# Antibody substitutions against a Robiginitalea sorting domain protein

The target was a Por secretion system C-terminal sorting domain-containing protein from Robiginitalea, possibly just one domain of it. Its site comprised a loop and neighbouring strands.

Target sequence: MKHFYLLLFLLGTLSLQAQQLPERPGSPDLEVRIHPNPAPGPHVEIVTQNRAPKEIAVYDIFGKAVLHRRILGNTLDIRDLSPGVYMVRIVQQGKSTTKKLIVR

Starting antibody Fv: VH: QVQLVESGPEMRKPGESLKISCKTSGYNLNDRNLAWVRQLPGKGLQWMGIIAPKYGKTRYHPSVQGHVTMSTDSSLTTAYLQWSSLKASDTGIYYCARVLGKDSSPGAFDSWGQGTLVTVSS VL: DIQLTQSPDSLAVSLGERATINCKSSQSLYDKDLGKNLLAWYQHKSGQPPKLLFFWASRRASGVSDRFSGSGSGTDFTLTIDNLQAEDVALYYCQHFLDGTFNFGQGTKLEIK

The loop ran from D60 to A65, and the strand residues included E55, A57, Y59, H68, M87, R89 and T98. Target residues carry no prefix, while H: and L: mark the antibody's heavy and light chains, each numbered sequentially. All structures and binding outcomes here came from computation, not experiment. Each variant was built on and compared with the incumbent, the best design up to that point.

## Variant 1: D to Y at position L:33

Changing D to Y at position L:33, in CDR-L1, gave a large predicted gain. The aspartate had rested against R89. The tyrosine lay across E55, A57 and H68 and hydrogen-bonded to R89 through its backbone. L:L34 also reached Y59, while H:Y55 left K100. Wider coverage of the strands probably helped, as might removing a negative charge near E55. This variant became the incumbent.

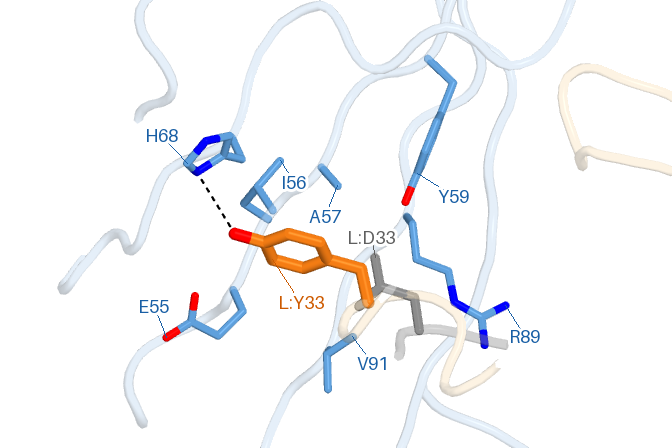
D to Y at position L:33, with the old side chain gray, the new one orange, and target residues including E55, A57, H68 and R89 blue. Throughout, dashed lines are the polar contacts of just the one model drawn; the discussion ignores those that don't recur across predictions.

## Variant 2: S to V at position H:104, Y to F at position L:33

Pairing S to V at position H:104, in CDR-H3, with Y to F at position L:33 left predicted affinity about the same. In a shifted pose, valine met M87 whereas serine had met I61. Phenylalanine kept the tyrosine's contacts, suggesting that the hydroxyl mattered little. Neither substitution was kept.

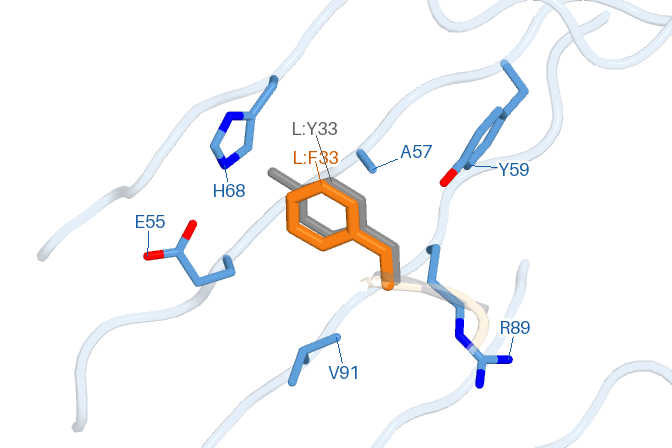
Y to F at position L:33 near E55, A57, H68 and R89, with the old binder laid onto the new pose.

## Variant 3: N to F at position H:33, S to G at position H:104

Predicted affinity was lower with N to F at position H:33, in CDR-H1, and S to G at position H:104. Phenylalanine touched I61 and F62 but lacked the asparagine's hydrogen bond to the I61 backbone. Glycine made its own backbone bond to I61 and H:P106 reached F62, yet H:A52 lost I61 and L:L34 lost Y59. Either the missing asparagine bond or a more flexible CDR-H3 could have been responsible.

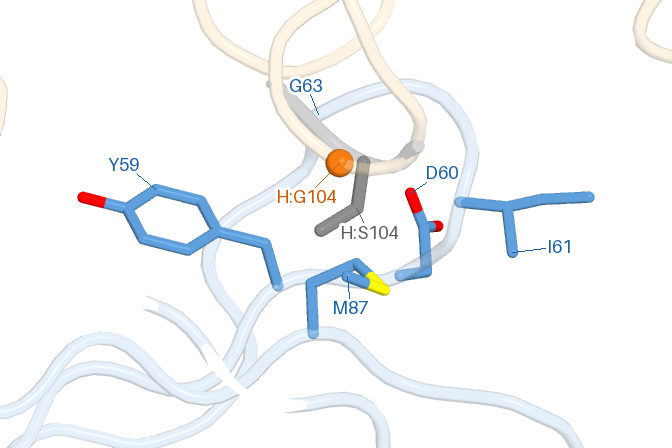
S to G at position H:104 beside Y59, I61 and M87.

## Variant 4: Y to L at position L:33

A large predicted loss followed Y to L at position L:33. Leucine retained E55, A57 and the bond to R89 but missed H68. Although H:P106 gained F62, H:N33 lost its bond to I61, H:A52 left I61, and L:L34 left Y59. The cost may therefore have been spread across the interface.

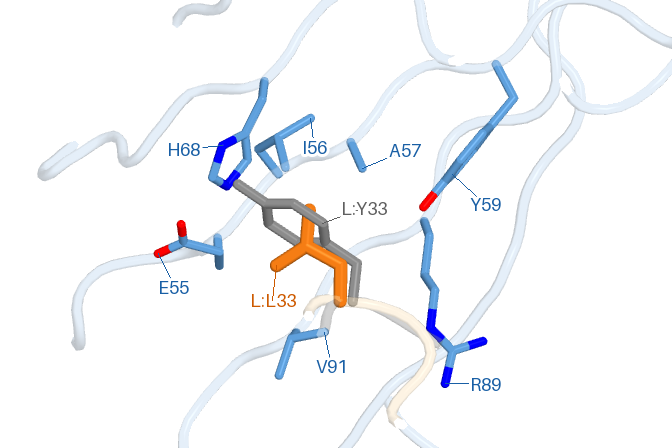
Y to L at position L:33 among E55, A57, H68 and R89.

## Variant 5: Y to W at position L:33

With Y to W at position L:33, predicted affinity was much lower. Tryptophan kept A57, H68 and the bond to R89, giving up only E55. Its larger ring may have fitted poorly, but the contacts did not explain so large a drop.

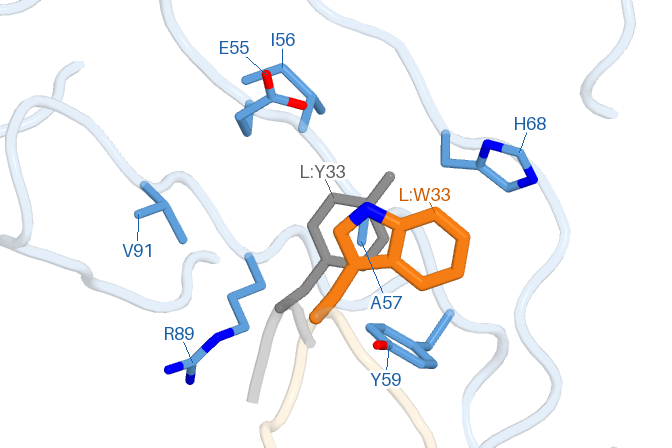
Y to W at position L:33 with E55, A57, H68 and R89.

## Variant 6: S to P at position H:104, P to E at position H:106

Together, S to P at position H:104 and P to E at position H:106 produced a predicted gain. Position H:104 exchanged I61 for Y59 and M87, both suitable partners for proline's nonpolar ring. H:P106 had only grazed G63, and glutamate found no lasting partner. As the pose moved, H:D103 hydrogen-bonded to T98 and L:G100 formed a backbone-to-backbone bond with G63. Relocating the proline plausibly reshaped CDR-H3, though neither substitution was tested alone. Both entered the new incumbent.

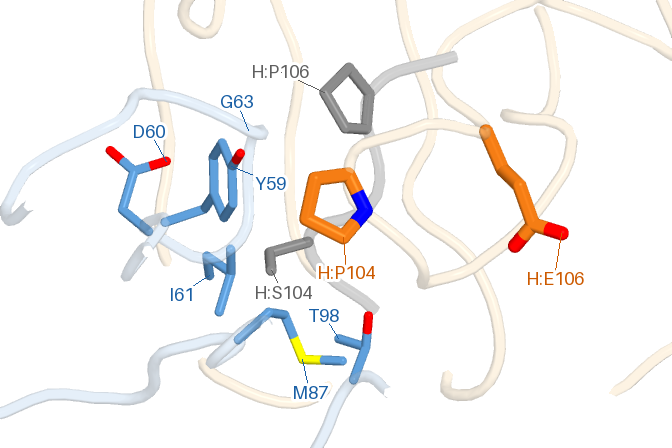
S to P at position H:104 and P to E at position H:106, with Y59, G63, M87 and T98.

## Variant 7: I to V at position H:50, R to S at position H:59

Two CDR-H2 substitutions, I to V at position H:50 and R to S at position H:59, made little difference to predicted affinity. Both smaller residues still touched F62. The arginine's salt bridge with D60 disappeared, while L:D99 met K64 in the altered pose. The bridge was apparently dispensable or compensated for, and the incumbent stayed.

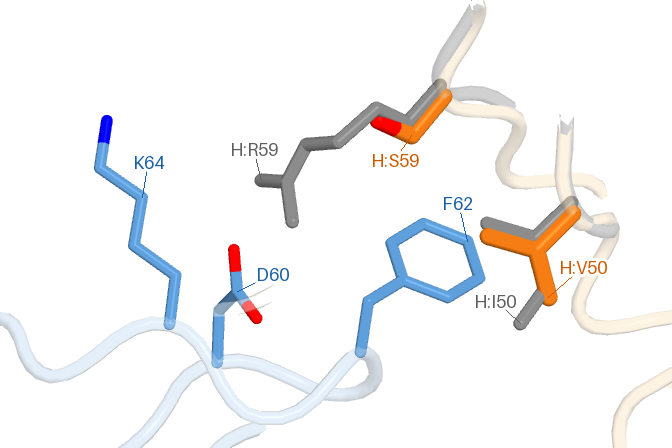
I to V at position H:50 and R to S at position H:59, near D60, F62 and K64.

## Variant 8: A to L at position H:52, Y to F at position L:33

Combining A to L at position H:52, in CDR-H2, with Y to F at position L:33 lowered predicted affinity. Both positions kept their partners, I61 and F62 in the case of H:52. However, the pose changed, H:N33 lost its hold on I61 and F62, and the bond between L:G100 and G63 broke. Leucine's bulk may have displaced the target loop.

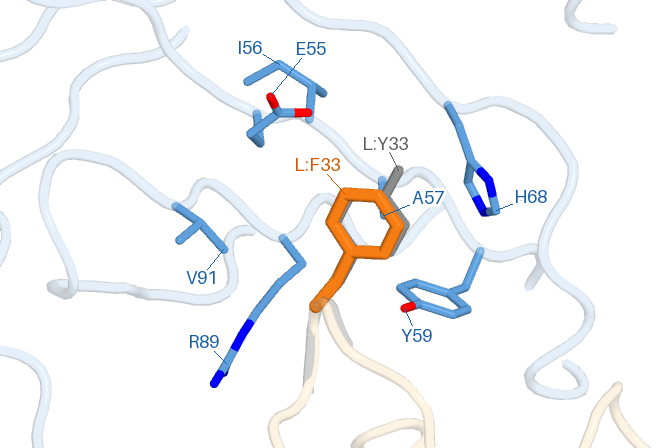
Y to F at position L:33 beside E55, A57, H68 and R89, with the old binder superimposed on the new pose.

## Variant 9: A to P at position H:52, F to L at position L:102

Predicted affinity fell sharply with A to P at position H:52 and F to L at position L:102, in CDR-L3. Proline still met I61 and F62, while leucine lost the phenylalanine's faint contact with F62. The pose shifted, taking H:N33 and H:K57 off F62 and moving H:K54 away from the like-charged K100. Poorer enclosure of F62 was a likely cause, though it could not be assigned to either substitution.

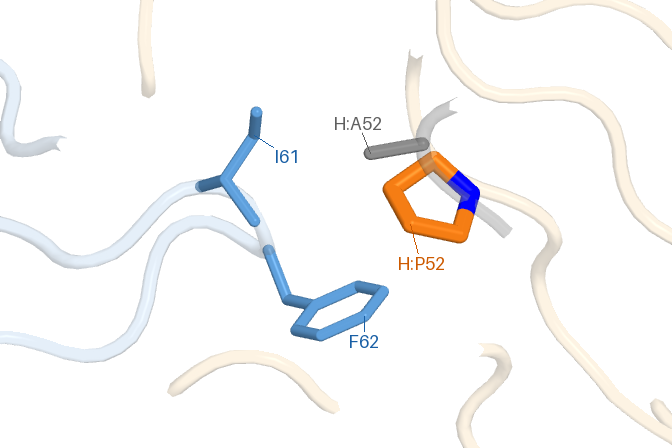
A to P at position H:52 next to I61 and F62.

## Variant 10: I to V at position H:50, Y to P at position L:33

Predicted affinity held roughly level after I to V at position H:50 and Y to P at position L:33. Valine stayed on F62 as the pose moved. Proline kept A57 and the backbone bond to R89 but lost E55 and H68. The contacts did not explain this tolerance, although proline's rigidity may have offset the lost packing. Neither substitution was carried forward.

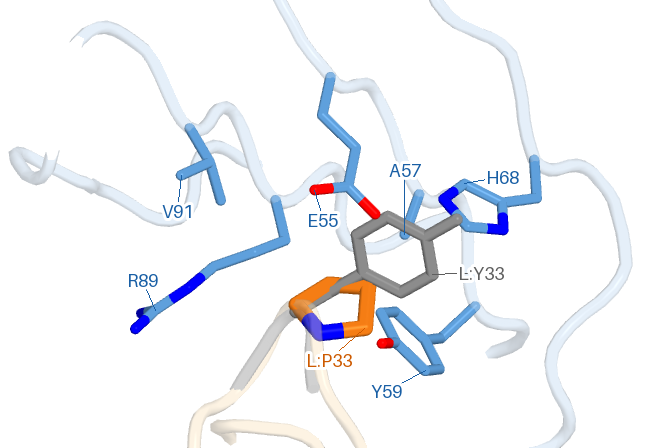
Y to P at position L:33, shown with E55, A57, H68 and R89.

## Variant 11: K to R at position H:57, L to E at position L:34

Introducing K to R at position H:57, in CDR-H2, and L to E at position L:34, in CDR-L1, brought a predicted loss. Arginine lay against I61 and F62 as lysine had. Glutamate added a salt bridge to R89 but gave up Y59, and L:Y33 reached I56 in the shifted pose. The charge pair may not have repaid the lost nonpolar packing, though the arginine could also have contributed.

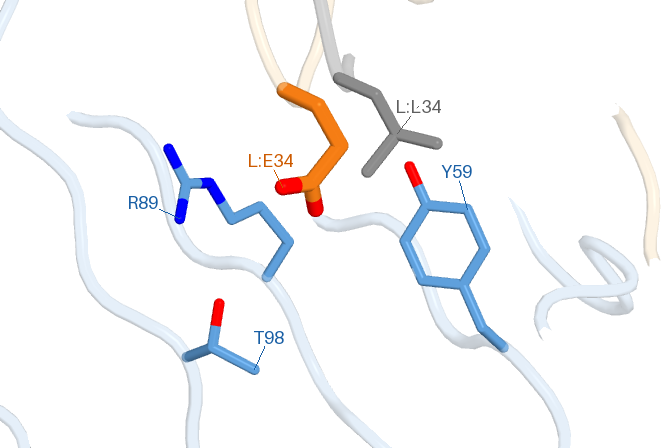
L to E at position L:34 near Y59, R89 and T98.

## Variant 12: F to Y at position L:102

Changing F to Y at position L:102 was about neutral for predicted affinity. The pose moved, and a marginal contact with F62 became a hydrogen bond to its backbone. That bond perhaps only repaid the cost of removing water from the hydroxyl. The incumbent remained.

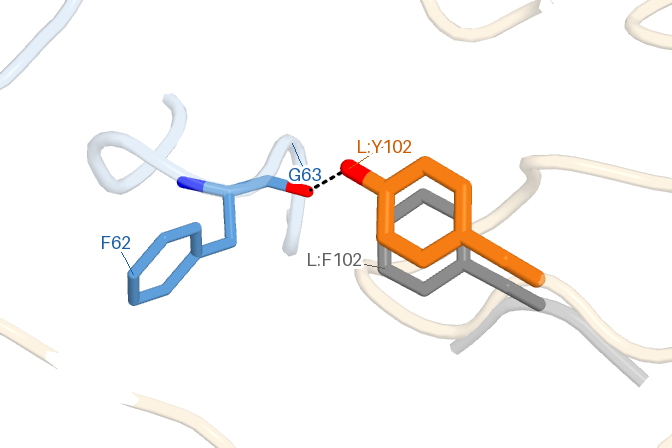
F to Y at position L:102 beside F62 and G63.

## Variant 13: Y to F at position L:33

Alone, Y to F at position L:33 left predicted affinity essentially unchanged and was not adopted. Despite a pose shift, phenylalanine preserved all the tyrosine's contacts. The hydroxyl thus appeared unnecessary, pointing to H:L52 as the likelier problem in variant 8.

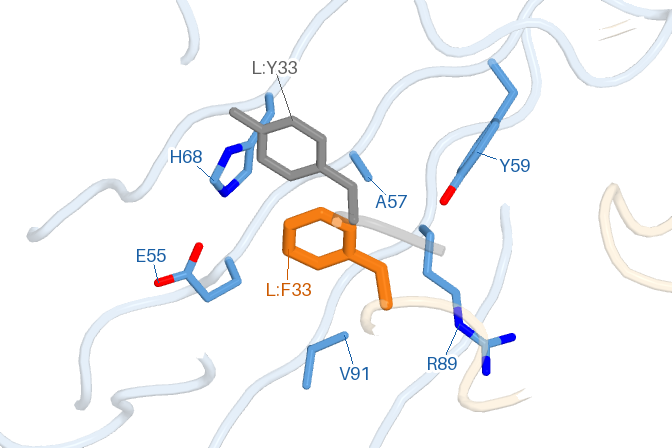
Y to F at position L:33 among E55, A57, H68 and R89.

## Variant 14: L to F at position L:34

No clear predicted gain or loss came from L to F at position L:34. The ring kept Y59 and R89. In the adjusted pose, H:P104 reached G63 and L:Y33 pressed against I56 and R89, but H:D103 lost its bond to T98. These changes may have cancelled out, and leucine was retained.

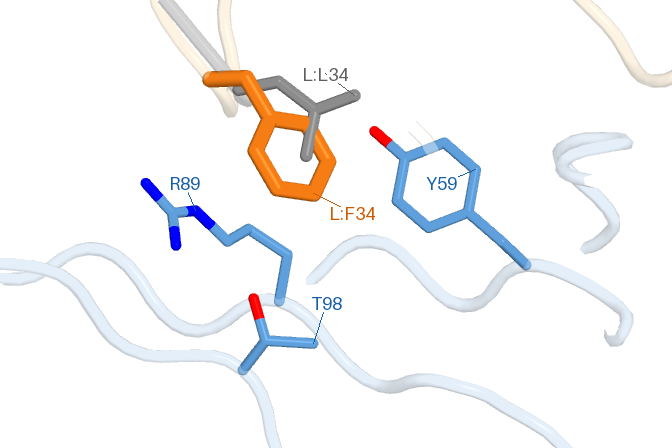
L to F at position L:34 with Y59, R89 and T98.

## Variant 15: I to V at position H:51

With I to V at position H:51, in CDR-H2, predicted affinity was similar to the incumbent's. The pose shifted, but both residues merely brushed F62, so the smaller side chain probably had little to lose. The incumbent stood.

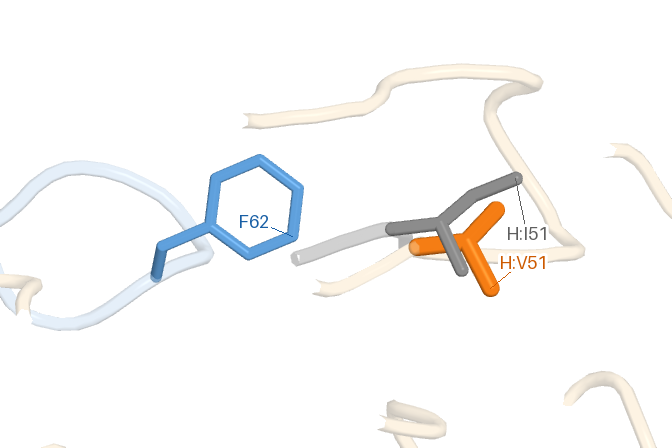
I to V at position H:51 near F62.

## The final design and what the predictions favored

The best design was variant 6, carrying D to Y at position L:33, S to P at position H:104 and P to E at position H:106. Its predicted affinity was much higher than the starting design's, and its interface was modelled with confidence.

Final sequence: VH: QVQLVESGPEMRKPGESLKISCKTSGYNLNDRNLAWVRQLPGKGLQWMGIIAPKYGKTRYHPSVQGHVTMSTDSSLTTAYLQWSSLKASDTGIYYCARVLGKDPSEGAFDSWGQGTLVTVSS VL: DIQLTQSPDSLAVSLGERATINCKSSQSLYDKYLGKNLLAWYQHKSGQPPKLLFFWASRRASGVSDRFSGSGSGTDFTLTIDNLQAEDVALYYCQHFLDGTFNFGQGTKLEIK

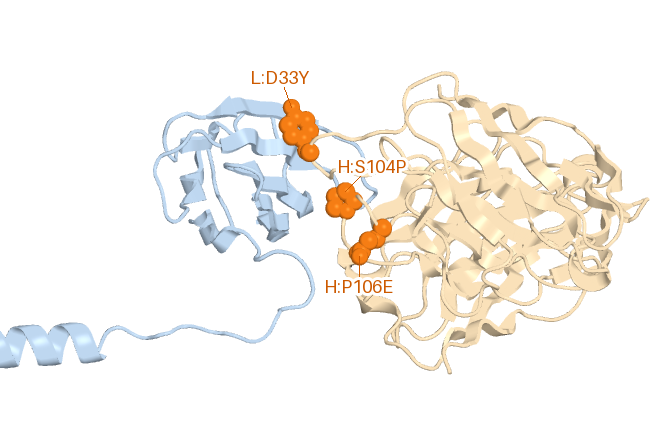
The whole final complex, with the target pale blue, the binder pale orange and side chains that differ from the start as orange spheres.

The predictions favored enclosing the hydrophobic I61 and F62 with H:N33, H:I50, H:A52, H:Y55, H:K57 and H:R59, supported by hydrogen bonds to the target loop's backbone. Asparagine at H:33 and a small alanine at H:52 looked worth preserving, whereas the D60 salt bridge appeared optional.

On the strands, they favored tyrosine or phenylalanine at L:33, although proline was tolerated in one pairing. Leucine or phenylalanine suited L:34, against Y59 and R89. Proline at H:104, introduced with glutamate at H:106, covered Y59 and M87.

The predictions argued most clearly against aspartate, leucine or tryptophan at L:33. Paired substitutions also cautioned against phenylalanine at H:33, leucine or proline at H:52, and glutamate at L:34. An added salt bridge or hydrogen bond did not by itself ensure higher predicted affinity.